# Designing an antibody Fv against a pentapeptide repeat protein

The target is a pentapeptide repeat-containing protein from Hyphomicrobiales, possibly a single domain of it. The site consists mostly of loops, plus a short strand near the C-terminus.

Target sequence: MAPFFLGNTFLPAFREANLEGADFSHCNVKTSDFSRANLALATFFGSAIDAAVFDGADLTGTIFEGASAFGYVFGKGELPPR

Starting Fv: VH: QVQLQQSGAELVKPGASVKLSCKASGYTGPFYYIYWVKQRPGQGLEWIGEIYIANGGTNFNEKFKSKATLTVDKSSSTAYMQLSSLTSEDSAVYYCTRGTDFLYWGQGTLVTVSA VL: DIQMTQSPASLSVSVGETVTITCRASENVRNIVAWYQQKQGKSPQLLVYAANKLDDGVPSRFSGSGSGTQYSLKINSLQSEDFGSYYCQHESKNYYTFGGGTKLEIK

The predicted pose of the binder on its target:
């Protein structure tokens, strides 16, 4: 059983949160709401981001390589829609 | 392996417009920006603007907002930049780049504006 | 607007020497700094991102360092293929700024 799957049962709302430099590597953040969050320099390497929302987020320097959404694996230099 | 192929050199007159192309290959997902960068002869690099392939959203350097128009054809993975009202100040090599940190670069397109 | 002031503008050096190029930001840029190499007649190529991380395939004689407003690119034991121009670059949410460049010439 994936422990990150259980961590997502509360569907954390990160709207407008200051998450600069946050390490979400290998985390399950499916459906998490990062709208307008500061995610500068954060990493989602190897994370599951299906249906996560990044509208208006600061993704400057944010790593998505190895993150996955609906079977798609993000490559080097790629970003989700924001 | 990601590759960016740019259109060929342009020799144009002042006041005209030109449309440059940048075709991405070697990767099929749409989750990236294409950036455009200007380099005048013997000069440094200057960011013009960006377009997100999946939704066509754009952002521009204010200096170029009235000069450049960015579009994308998702079906052919081709981004376009149109430069309008050309002057000698627009004579430069124009690069397209793909991905964060300007990871991949096209070969450049020389635009020469000559009276 | 954040400005990146790069120095020196040019440098004449010999193979085997150690070179340091600097870039000063007008404000704290949070290590969001990249370095590019442009050989004569070619497109720029990424060397370093996030101030100190080497891109894949970049020789280990290149290193990036710095924090806050001061950043450097160091080339140990310069090789003949290293001559060309070097640019620093900063990215913010909706803006990208290059330094003025450093031309590295053979002495």
């Amino acid at each position: 059983m994936a422990p990150f799957f259980l961590g997502n049962t509360f569907l954390p709302a990160f709207r407008e949160a200051n998450l600069e430099g946050a390490d979400f590597s290998h985390c399950n953040v499916k459906t998490s709401d990062f709208s307008r969050a500061n995610l500068a320099l954060a990493t989602f390497f190897g994370s599951a981001i299906d249906a996560a929302v990044f509208d208006g987020a600061d993704l400057t320097g944010t790593i998505f390589e190895g993150a996955s959404a609906f079977g798609y694996v993000f490559g080097k230099g790629e970003l989700p829609p924001r | 392996q990601v590759q960016l192929q740019q259109s060929g050199a342009e020799l144009v007159k002042p006041g005209a417009s030109v449309k440059l192309s940048c075709k991405a290959s070697g990767y099929t997902g749409p989750f990236y920006y294409i950036y455009w960068v200007k380099q005048r002869p013997g000069q440094g690099l200057e960011w013009i603007g960006e377009i997100y392939i999946a939704n066509g959203g754009t952002n521009f350097n204010e200096k170029f907002k009235s000069k450049a128009t960015l579009t994308v054809d998702k079906s052919s993975s081709t981004a376009y930049m149109q430069l309008s009202s050309l002057t000698s100040e627009d004579s430069a090599v124009y690069y397209c780049t793909r991905g964060t940190d300007f990871l991949y670069w096209g070969q450049g397109t020389l635009v020469t504006v000559s009276a | 607007d954040i400005q990146m002031t790069q120095s020196p503008a040019s440098l004449s050096v010999s193979v085997g020497e150690t070179v340091t190029i600097t870039c000063r930001a007008s404000e704290n840029v949070r290590n969001i700094v990249a370095w590019y190499q442009q050989k004569q007649g070619k497109s720029p190529q990424l060397l370093v991102y996030a101030a100190n991380k080497l891109d894949d395939g970049v020789p280990s004689r290149f290193s990036g360092s710095g924090s806050g407003t001061q950043y450097s690119l160091k080339i140990n034991s310069l090789q003949s293929e290293d001559f060309g121009s070097y640019y620093c670059q900063h990215e913010s949410k909706n803006y990208y700024t290059f330094g003025g460049g450093t031309k590295l010439e053979i002495k």

Numbering runs sequentially along each chain and follows no antibody scheme. All structures and binding changes here are computed, not measured. Each mutant is built on, and compared with, the best design so far, called the working design.

## Heavy-chain L103V and light-chain K93D

Heavy-chain Leu103 rests against target Lys76. Light-chain Lys93 lies against target Asp58 and hydrogen-bonds with target Gly56 and Thr60. Versus the working design, this mutant is predicted to bind far worse. No reliable complex emerges; repulsion between the new aspartate and target Asp58 is one possible cause.

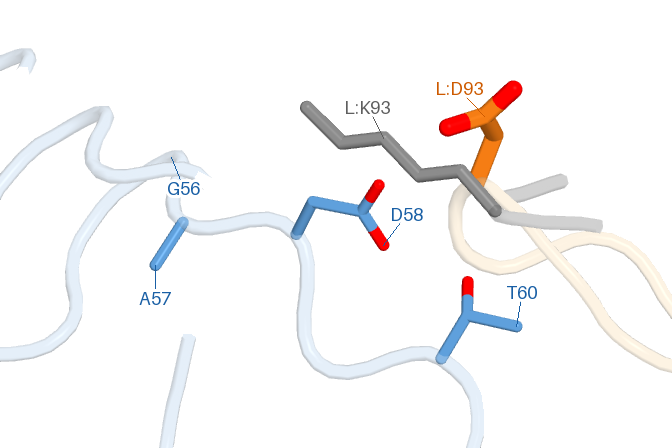
Light-chain K93D near target Gly56, Asp58 and Thr60, with the old side chain gray, the new one orange and target residues blue. In every panel, a dashed line is a polar contact in that particular model; some don't hold up in repeat predictions, and the text doesn't count them.

## Light-chain I32D and S92N

Light-chain Ile32 contacts target Leu41 and Thr60, while Ser92 grazes that threonine. The mutant is expected to perform worse than the working design. Light-chain Asp32 keeps only the Thr60 contact, Asn92 has no steady partner, and Arg30 loses its salt bridge to target Glu20. A charge beside the target's leucine may be unfavorable.

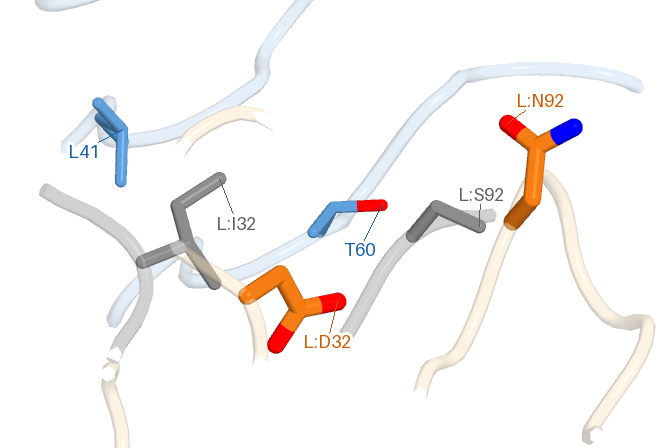
Light-chain I32D and S92N near target Leu41 and Thr60.

## Heavy-chain E50Q and Y52M

Heavy-chain Glu50 brushes target Arg82. Heavy-chain Tyr52 hydrogen-bonds to the backbone of target Leu79 and leans on Pro81. With these mutations, much predicted affinity is lost. The model finds no dependable pose, perhaps because methionine lacks tyrosine's ring and hydroxyl.

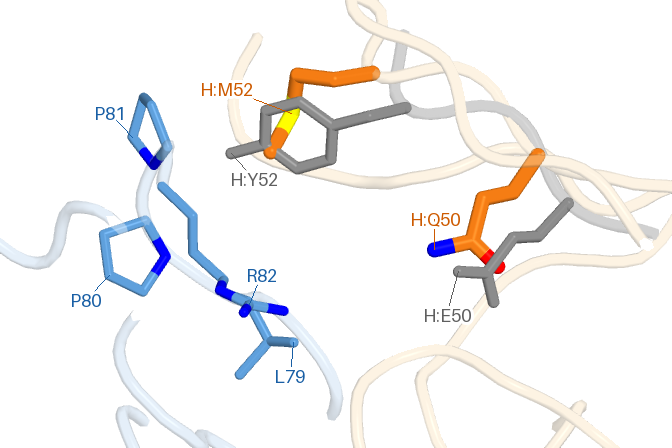
Heavy-chain E50Q and Y52M near target Leu79, Pro81 and Arg82.

## Heavy-chain Y52R and light-chain D55E

Arginine replaces the same tyrosine, and light-chain Asp55, which forms a salt bridge with target Lys76, is lengthened. Modelled binding is far weaker than the working design's. The pose is again uncertain. Since glutamate preserves the charge, the tyrosine's removal is the likelier cause.

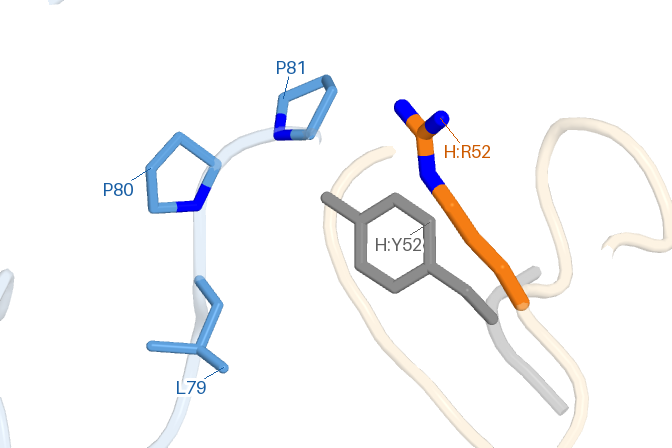
Heavy-chain Y52R near target Leu79, Pro80 and Pro81.

## Heavy-chain G29A and light-chain R30Y

Heavy-chain Gly29 just reaches target Tyr72, and light-chain Arg30 pairs with target Glu20. This form is predicted to perform far worse than the working design. It has no trustworthy placement. Tyrosine cannot supply the salt bridge, though replacing glycine could also strain the heavy-chain loop.

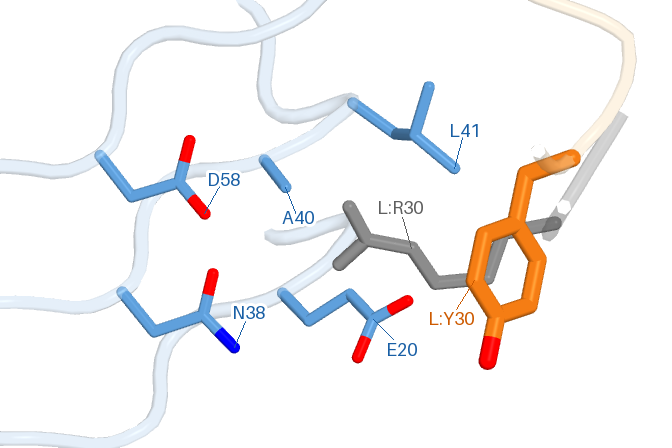
Light-chain R30Y near target Glu20 and Asp58.

## Heavy-chain F31Y and D101F

Heavy-chain Phe31 nestles among target Tyr72, Phe74 and Pro81, with a backbone hydrogen bond to Leu79. Heavy-chain Asp101 has no steady partner. Predicted affinity is gained, and this mutant becomes the working design. Heavy-chain Tyr31 keeps those contacts, while Phe101 settles on target Gly61. Glycine leaves backbone exposed for a ring to cover, which may explain the gain, but neither mutation is tested alone.

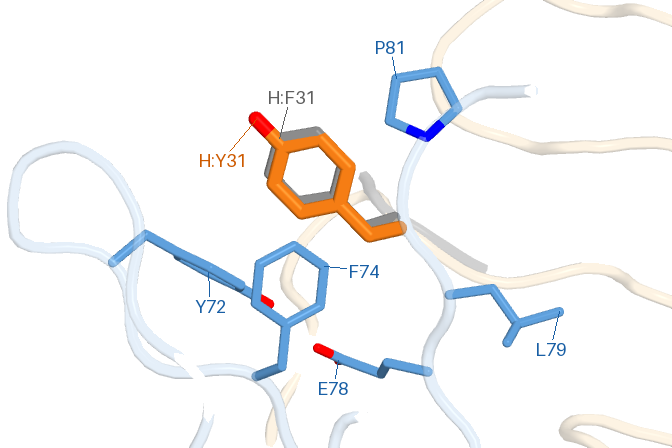
Heavy-chain F31Y near target Tyr72, Phe74, Leu79 and Pro81.

## Heavy-chain Y31L and Y52L

Both heavy-chain tyrosines touch target Pro81 and hydrogen-bond with the nearby backbone. Versus the working design, the double leucine mutant is computed to bind far worse. No convincing complex forms, suggesting that hydrophobicity alone cannot replace these rings.

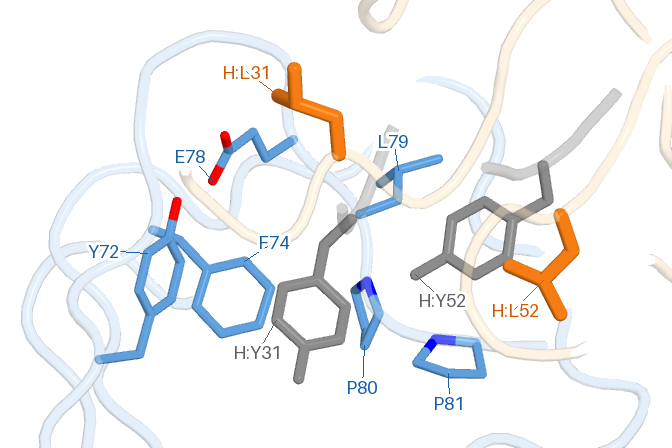
Heavy-chain Y31L and Y52L near target Tyr72, Phe74, Leu79 and Pro81.

## Heavy-chain I53A and T100Q

Heavy-chain Ile53 makes no lasting target contact. Heavy-chain Thr100 touches target Leu79 and shares a backbone hydrogen bond with Gly77. The mutant is predicted to outperform the working design and takes its place. Heavy-chain Gln100 retains these contacts, reaches target Gly61 and hydrogen-bonds to the backbone of Thr62. Its longer polar side chain probably helps by spanning two target loops, although Ala53, still without a partner, could act indirectly.

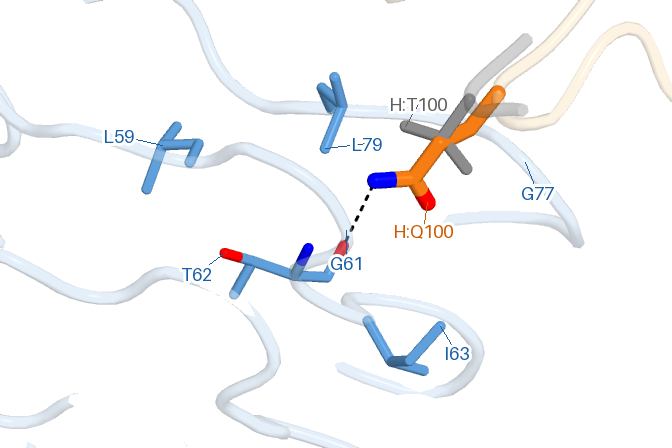
Heavy-chain T100Q near target Gly61, Thr62, Gly77 and Leu79.

## Heavy-chain Y27K and light-chain I32A

Heavy-chain Tyr27 hydrogen-bonds to target Tyr72, and light-chain Ile32 sits against target Leu41 and Thr60. Computed affinity rises, so both mutations are carried forward. Heavy-chain Lys27 only skims target Val73, and light-chain Ala32 scarcely reaches the isoleucine's partners. Light-chain Lys93 regains a backbone hydrogen bond to target Thr60, but the contacts do not clearly explain the improvement.

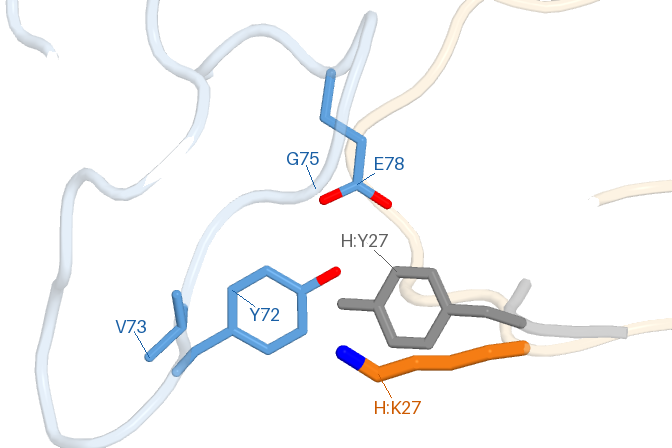
Heavy-chain Y27K near target Tyr72, Val73 and Glu78.

## Heavy-chain Y31F and light-chain K93Y

Heavy-chain Tyr31, amid target Tyr72, Phe74 and Pro81, reverts to phenylalanine. Light-chain Lys93 contacts target Asp58 and Thr60. Predicted binding is worse than the working design's. Both replacements keep the same contacts, leaving the cause unclear; the missing hydroxyl or the lost positive charge near target Asp58 could matter.

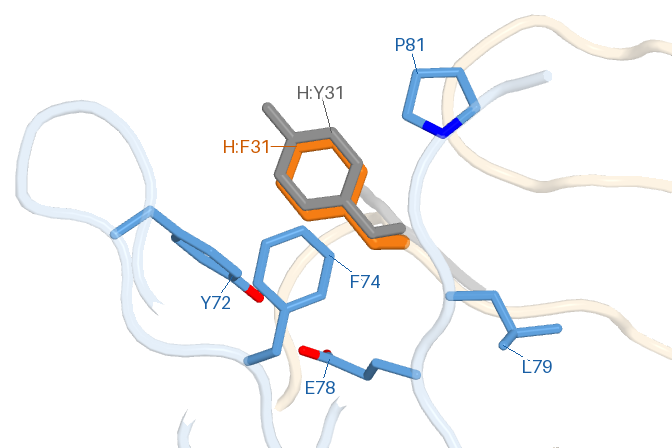
Heavy-chain Y31F near target Tyr72, Phe74, Leu79 and Pro81.

## Heavy-chain L103M and light-chain D56N

Both original residues meet target Lys76, the leucine by packing and the aspartate through a salt bridge. This form is expected to fall short of the working design. Heavy-chain Met103 keeps the packing and adds target Gly77, but light-chain Asn56 hardly touches the lysine. The lost charge pair is the likely cost.

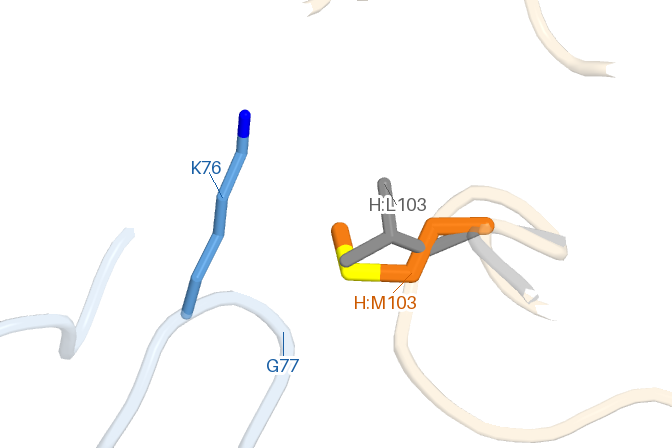
Heavy-chain L103M near target Lys76 and Gly77.

## Heavy-chain Y31F and F101E

The reversion beside target Tyr72 and Phe74 now accompanies a change to heavy-chain Phe101, which covers target Gly61 and Ile63. Predicted affinity drops sharply. Heavy-chain Glu101 hydrogen-bonds to the glycine's backbone but gives up the packing, and Phe31 loses target Pro81. A carboxylate probably suits the nonpolar patch poorly.

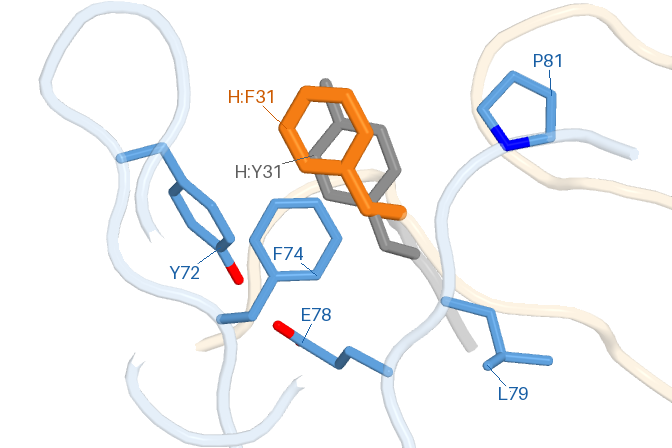
Heavy-chain Y31F near target Tyr72, Phe74, Leu79 and Pro81.

## Heavy-chain Y31F and Y52A

Both tyrosines contact target Leu79 and Pro81. Versus the working design, this mutant is modelled to bind worse. Heavy-chain Phe31 keeps its contacts, while Ala52 still touches the proline but loses the hydrogen bond to the leucine's backbone. Every replacement of heavy-chain Tyr52 accompanies a predicted loss, suggesting that tyrosine matters here, though a second mutation is always present.

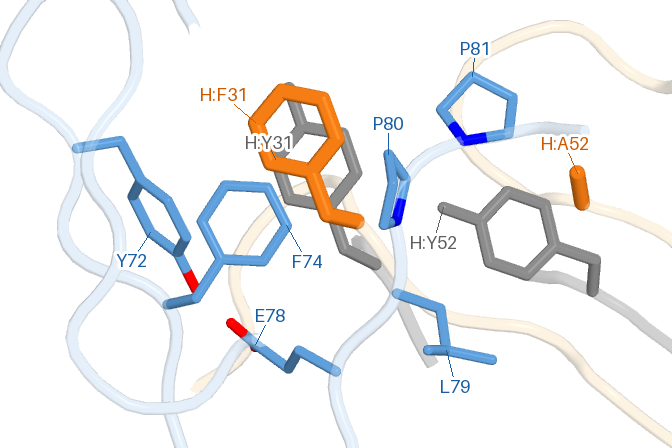
Heavy-chain Y31F and Y52A near target Phe74, Leu79 and Pro81.

## Heavy-chain L103E and light-chain R30K

Heavy-chain Leu103 lies along target Lys76, and light-chain Arg30 now forms salt bridges with target Glu20 and Asp58. The mutant is predicted to perform far worse than the working design. Heavy-chain Glu103 only grazes target Lys76 and Gly77, and light-chain Lys30 keeps the bridge to Glu20 alone. Arginine's broad tip may span the two acids better, and the target lysine's hydrocarbon stem may prefer a nonpolar neighbor.

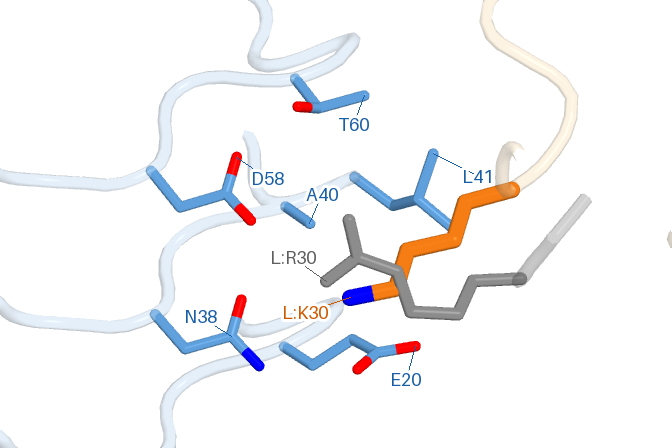
Light-chain R30K near target Glu20 and Asp58.

## Heavy-chain P30D and F101Y

Heavy-chain Pro30 lightly touches target Tyr72, and Phe101 rests on target Gly61 and Ile63. With these mutations, computed affinity is lost. Heavy-chain Asp30 finds no steady partner, and Tyr101 keeps the glycine but loses the isoleucine. The hydroxyl may displace the ring, or removing proline may loosen its loop.

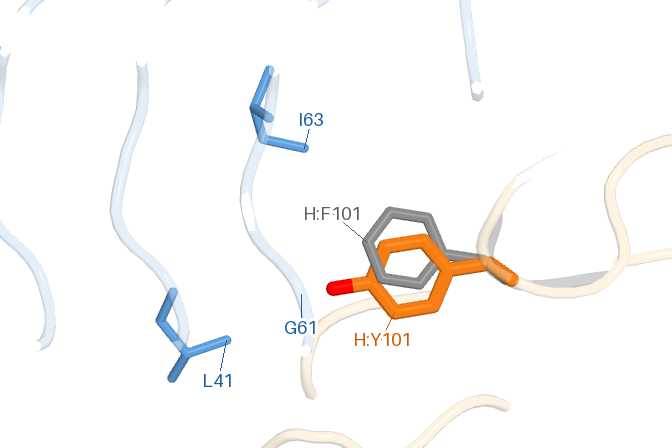
Heavy-chain F101Y near target Leu41, Gly61 and Ile63.

## What this target wants

The best design carries heavy-chain Y27K, F31Y, I53A, T100Q and D101F with light-chain I32A. It is predicted to bind far better than the starting Fv, with a confidently modelled interface.

Final Fv: VH: QVQLQQSGAELVKPGASVKLSCKASGKTGPYYYIYWVKQRPGQGLEWIGEIYAANGGTNFNEKFKSKATLTVDKSSSTAYMQLSSLTSEDSAVYYCTRGQFFLYWGQGTLVTVSA VL: DIQMTQSPASLSVSVGETVTITCRASENVRNAVAWYQQKQGKSPQLLVYAANKLDDGVPSRFSGSGSGTQYSLKINSLQSEDFGSYYCQHESKNYYTFGGGTKLEIK

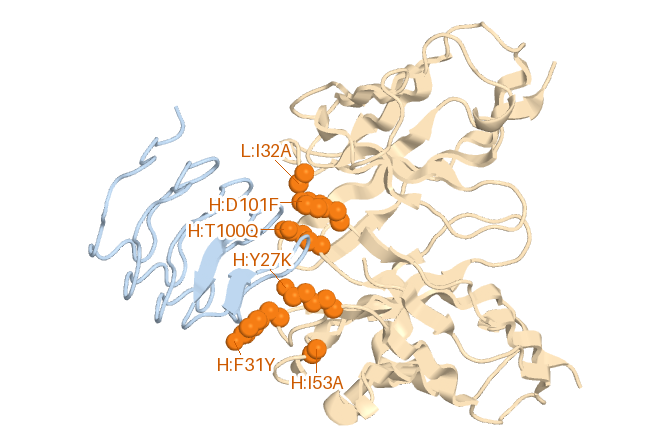
The final complex, with the target pale blue, the binder pale orange and side chains that differ from the start as orange spheres.

Because mutations come in pairs, individual preferences are inferences. On the heavy chain, the predictions favor tyrosines at 31 and 52 around target Pro81, glutamine at 100 reaching the backbone of target Thr62, phenylalanine at 101 over target Gly61 and Ile63, and leucine at 103 against target Lys76. Heavy-chain Tyr33, never varied, contacts target Leu79 and Arg82.

On the light chain, they favor complementary charges: Arg30 and Lys93 toward the target's acidic Glu20 and Asp58, and Asp55 and Asp56 around target Lys76. A small alanine is sufficient at light-chain 32.

The predictions argue against giving up the aromatic rings at heavy-chain 31 and 52, breaking the salt bridges, or placing acids at heavy-chain 101 and 103 or light-chain 32 and 93.